Mutating a minibinder against a DUF1488 domain-containing protein

The target is a DUF1488 domain-containing protein, or possibly one domain of it: MPLTSGRFIGHEQDRGIIQFSMHDGAKEIPCAISTSAMDDLERGPQTRPEHREAQFTRLRDRIETRAASKYSACEFEGTPPGIVLRSIDFRG

The starting binder has 65 residues: ESEKAELFRLLKAGDIREARRVFFRIMEKLGYTESEAQDVWDTASPEDEEGERSIAKVLERLIAQ

Structure prediction before any mutation:
Amino acid sequence: MPLTSGRFIGHEQDRGIIQFSMHDGAKEIPCAISTSAMDDLERGPQTRPEHREAQFTRLRDRIETRAASKYSACEFEGTPPGIVLRSIDFRG
Amino acid sequence: ESEKAELFRLLKAGDIREARRVFFRIMEKLGYTESEAQDVWDTASPEDEEGERSIAKVLERLIAQ
Repeated sequence: MPLTSGRFIGHEQDRGIIQFSMHDGAKEIPCAISTSAMDDLERGPQTRPEHREAQFTRLRDRIETRAASKYSACEFEGTPPGIVLRSIDFRG
Repeated sequence: ESEKAELFRLLKAGDIREARRVFFRIMEKLGYTESEAQDVWDTASPEDEEGERSIAKVLERLIAQ
């Protein structure tokens, strides 16, 4: 069953990640994408922290599609287990 | 590969500076850019055991590809 959209959670500046959620039915799946990955996807300069939520929203379809593919492949990281997306996850 | 074993030895010994150099060398040999390697390094936070496990999982997946 594919993941469905969740919500933007926040920006963890210390690690350079954006946290968001997705759902597998009733189960909430913790997800993250690196800010570097988002900047690379837009091929732009480093985005200001206050613009990161808007950036996520612009890229949402691509981000969520890739998160779902990693979830299906059981590529989990962290405690609790979740999906972490990085620039390497968006190579052709 | 012996480089992967050396990386984890250095991480467990707390020699983060040398571990980083070895990690970047491994990523380069796998065909990744410096910026891609930096992205993994920063987001995994290899200073602790959870970060070490994340690095291991990422490398295993990249090598298997």

Nothing here has been assayed; the structures and every effect on binding are computed.

The binder presents mainly helices 3 and 4. On helix 3, D39, V40 and T43 face a patch formed by target R15, I17, S34, S36, R86 and S87, while E36 and the preceding loop meet target I88 and R91. Helix 4 follows the target loop from E75 to T79. Each step mutates the parent, meaning the best design so far.

When S45N is introduced, the predicted complex is about as tight as before. Binder S45 sits in a loop and only grazes target R15, and asparagine finds no lasting partner, so little is at stake. The parent stays.

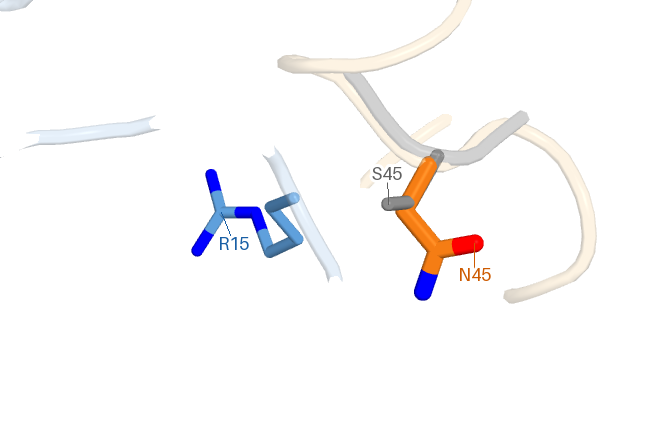
S45N beside target R15, with the old side chain in gray, the new one in orange and the target in blue. The close-ups each come from a single predicted structure, whose polar contacts are dashed; the text follows the consensus of the predictions, so the two can differ.

The modelled interaction between the target and the E52Q variant benefits, making this the new parent. Neither side chain at this helix 4 position holds a target contact. Elsewhere, binder E50 gains a hydrogen bond to target T79, and binder R61 loses its salt bridge to target E77. Removing negative charge from a helix facing an acidic loop may help indirectly.

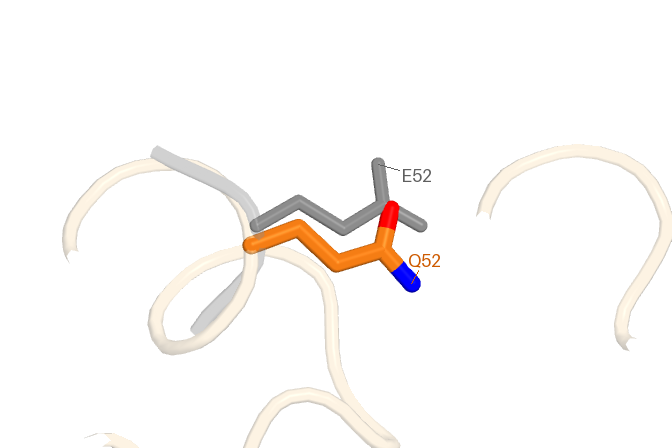
E52Q, with no target residue near enough to draw.

With E36Y, R61H and L62M on the binder, predicted binding falls far below the parent's. In the parent, E36 forms a salt bridge with target R91, R61 hydrogen-bonds to the backbone of target F76, and L62 rests against target I88. The variant cannot be placed reliably, and no single mutation can be blamed.

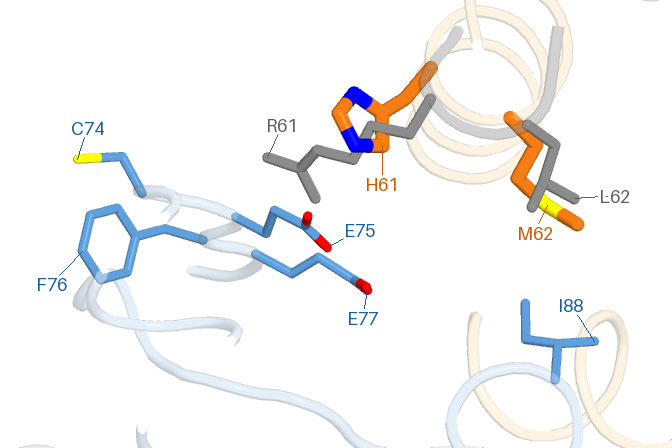
R61H and L62M superposed on the parent's pose, with target C74 to E77 and I88.

When V40A is introduced, the computed complex is much weaker. Binder V40 lies against target R86, which alanine hardly reaches. The valine's methyl groups probably supply close packing along the arginine side chain.

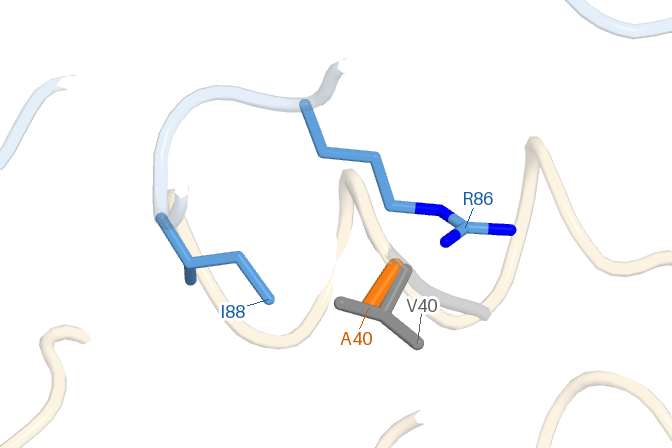
V40A with target R86 and I88.

The predicted interaction with the D39P variant suffers badly. Binder D39 hydrogen-bonds to target S34 and to both side chain and backbone of target S87; with proline, no convincing bound arrangement emerges. Proline lacks the carboxylate for those bonds and may also distort helix 3.

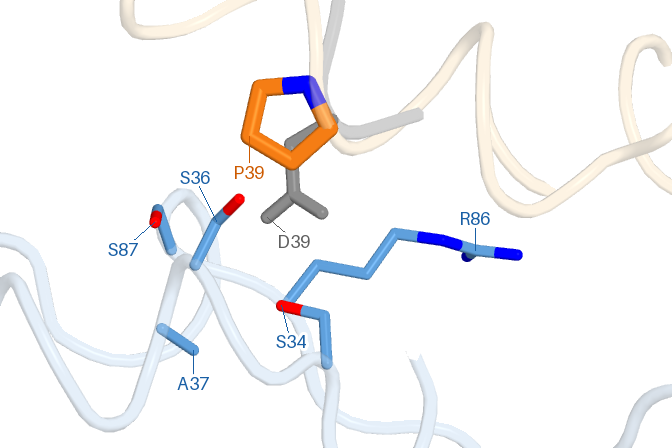
D39P superposed on the parent's pose, with target S34, S36, A37, R86 and S87.

K57V on the binder leaves expected binding about level, and the parent stays. This helix 4 lysine hydrogen-bonds to the backbone of target F76, a residue that valine only brushes. Binder E50 also loses a bond to target T79, while binder S54 settles against target E77. The lysine's bond appears dispensable.

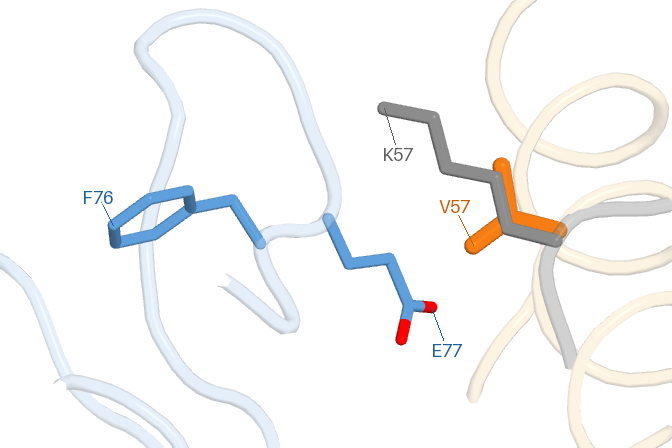
K57V with target F76 and E77.

When D39L is introduced, the modelled complex is far weaker. The binder docks differently, with leucine against target F76 and the aspartate's bonds to target S34 and S87 gone. Since leucine suits a helix, the simplest explanation covering both it and proline is the loss of that polar network.

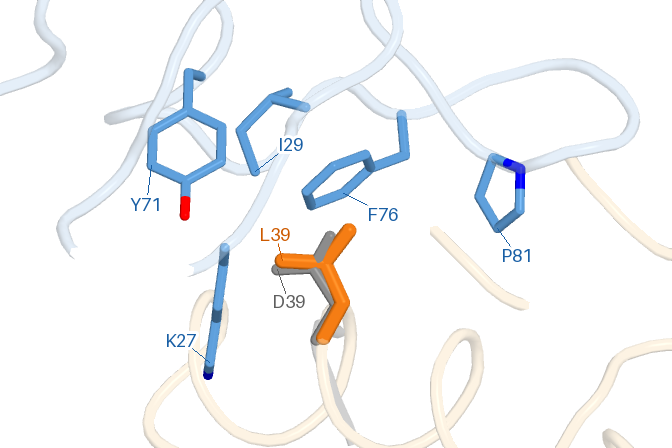
D39L with the parent overlaid on the new pose, near target K27, I29, Y71, F76 and P81.

The computed interaction with a variant carrying Y32H, A44V and E50R suffers heavily. Histidine hydrogen-bonds to target R91 but gives up the tyrosine's packing against target I88. Valine, like alanine, only skims target R86. Arginine loses the glutamate's hydrogen bonds to target T79 and its contact with target G78. The changes at binder positions 32 and 50 are the likelier causes, but this step cannot separate them.

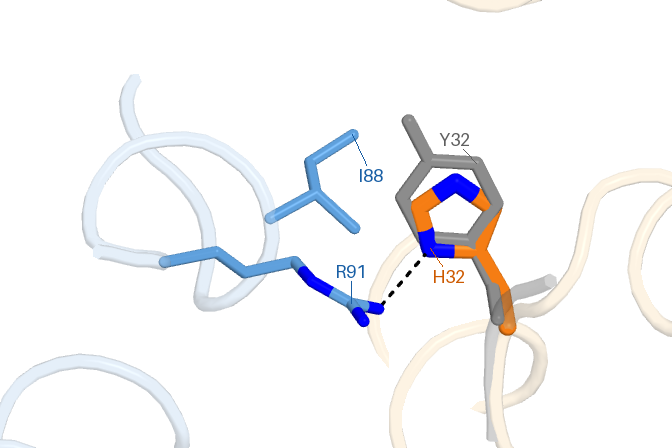
Y32H with target I88 and R91.

T43W on the binder sends predicted binding sharply down. Binder T43 fits against target I17 and hydrogen-bonds to target R86 and, through its backbone, to target R15. The variant has no dependable docking, probably because an indole is too bulky here and cannot replace the hydroxyl.

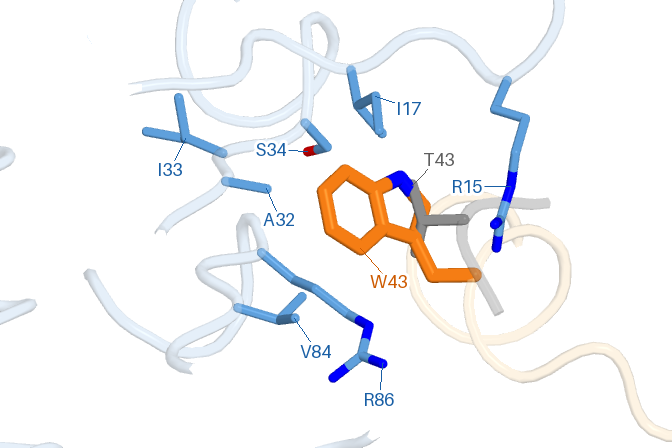
T43W among target residues including R15, I17, S34 and R86.

When D42R is introduced, the predicted complex is tighter, and the mutation joins E52Q in the parent. On helix 3, aspartate scarcely reaches target R15, whereas arginine lies along it and hydrogen-bonds to the backbone of target Q13. Reach seems to matter more than charge pairing here. Binder T43 and S45 also gain packing against target S34 and R15, respectively, and binder R61 recovers its salt bridge to target E77.

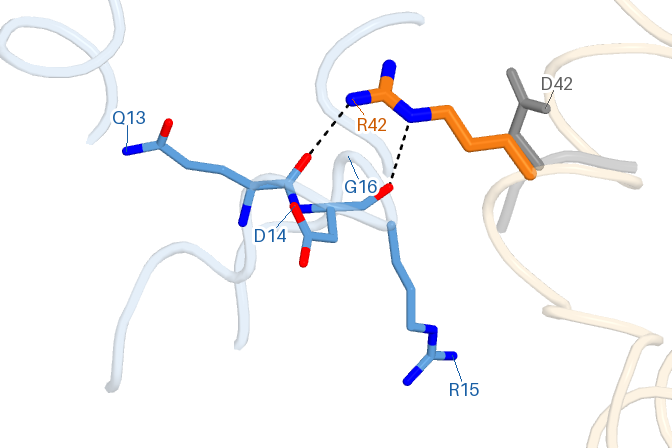
D42R with target Q13, D14, R15 and G16.

The modelled interaction with the S54D variant is essentially unaffected, so the parent stays. On helix 4, serine hydrogen-bonds to target E77. Aspartate bonds to the backbone of target G78 instead and presses against E77, bringing like charges together. Binder K57 loses its bond to target F76, and the new packing of binder T43 and S45 goes. Gains and costs may cancel.

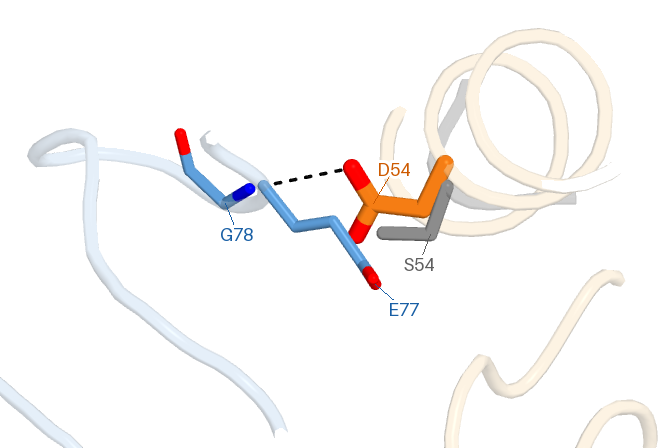
S54D with target E77 and G78.

With E6R, E18A and S54D together on the binder, predicted binding rises, and all three are carried forward. Binder D54 makes the contacts just described, while positions 6 and 18, on helices 1 and 2, have no persistent target partner before or after. Since S54D alone is neutral, the gain seems to need one or both of the others. The contacts do not explain it, though a less negative binder might suit the target's acidic loop.

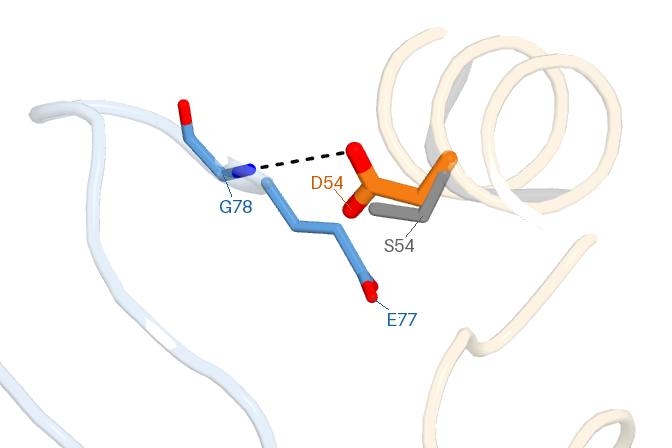
S54D in the combined variant, with target E77 and G78.

When D54E is introduced, the computed complex is weaker. Glutamate keeps the aspartate's contacts with target E77 and G78, but binder E50 no longer sits against G78. The extra methylene may disturb how helix 4 fits the loop, and the parent keeps D54.

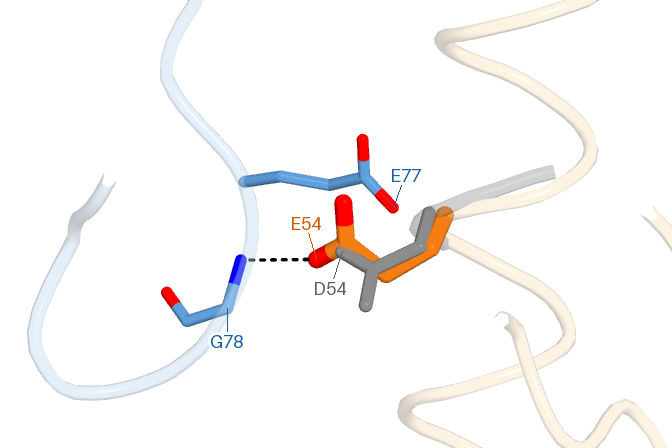
D54E with target E77 and G78.

The predicted interaction with the R61M variant suffers. Methionine still lies against target E75 but cannot donate the arginine's hydrogen bond to the backbone of target F76. Binder E50 and D54 also lose some of their contacts with the loop, suggesting that arginine helps seat the whole helix.

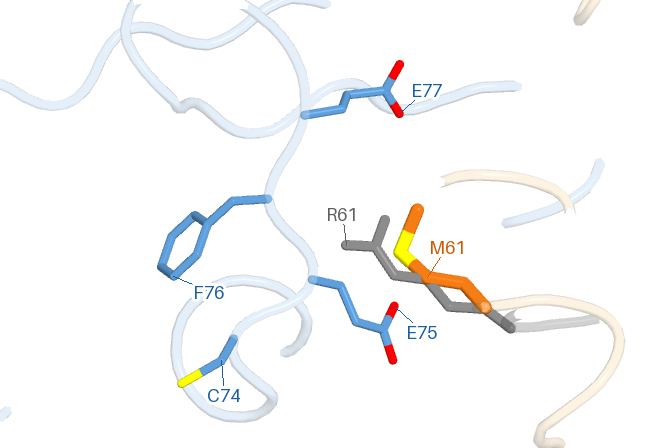
R61M with target C74, E75, F76 and E77.

G31Y on the binder leaves modelled binding about flat and is not kept. This loop position hydrogen-bonds to target R91 through its backbone with either residue, and the ring adds no contact.

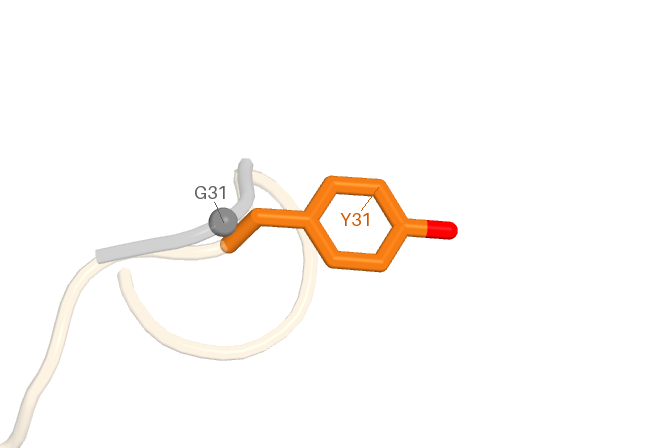
G31Y, with no target residue close enough to show.

When K29R is introduced, the complex is predicted to be much the same, and the parent stays. This helix 2 position keeps its positive charge and has no stable contact with the target in either form.

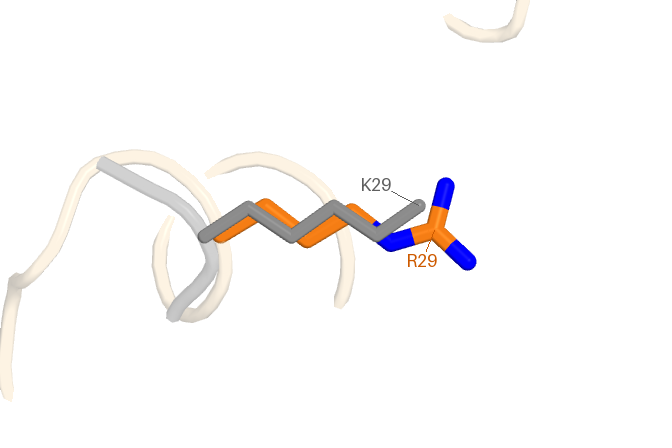
K29R, with no target residue within drawing range.

The best design carries E6R, E18A, D42R, E52Q and S54D, has a confidently modelled interface, and is predicted to bind far better than the start: ESEKARLFRLLKAGDIRAARRVFFRIMEKLGYTESEAQDVWRTASPEDEEGQRDIAKVLERLIAQ

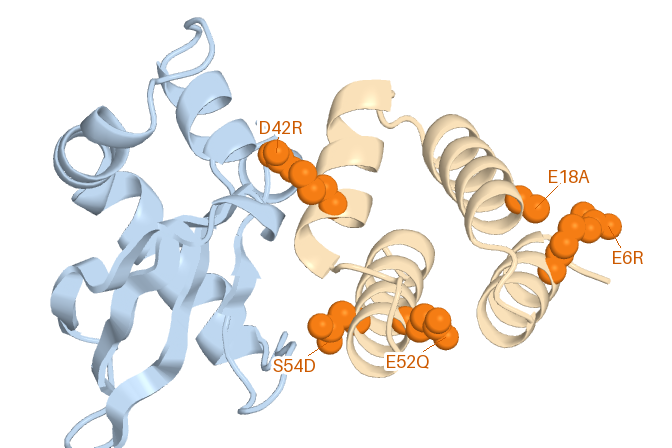
The final complex, with the target in pale blue, the binder in pale orange and the mutated side chains as orange spheres.

Against this target, the predictions favor a closely fitted helix 3: aspartate at 39 for target S34 and S87, valine at 40 against target R86, a compact threonine at 43 by target I17 and R86, and a long arginine at 42 along target R15. On helix 4, they favor side chains that hydrogen-bond to the target loop's backbone, with binder E50, D54 and R61 meeting target T79, G78 and F76, although serine does about as well at 54 when compared directly. Binder Y32, E36 and L62 cover target I88 and R91 and seem worth keeping, but are tested only in combinations.

The predictions disfavor losing the carboxylate at binder position 39, shrinking 40, adding bulk at 43, lengthening the acid at 54 or removing the hydrogen-bond donor at 61. Binder positions 29, 31, 45 and 57 tolerate the substitutions tried. Every accepted step also makes the binder less negative, so trimming acidic residues that lack a firm target partner may help.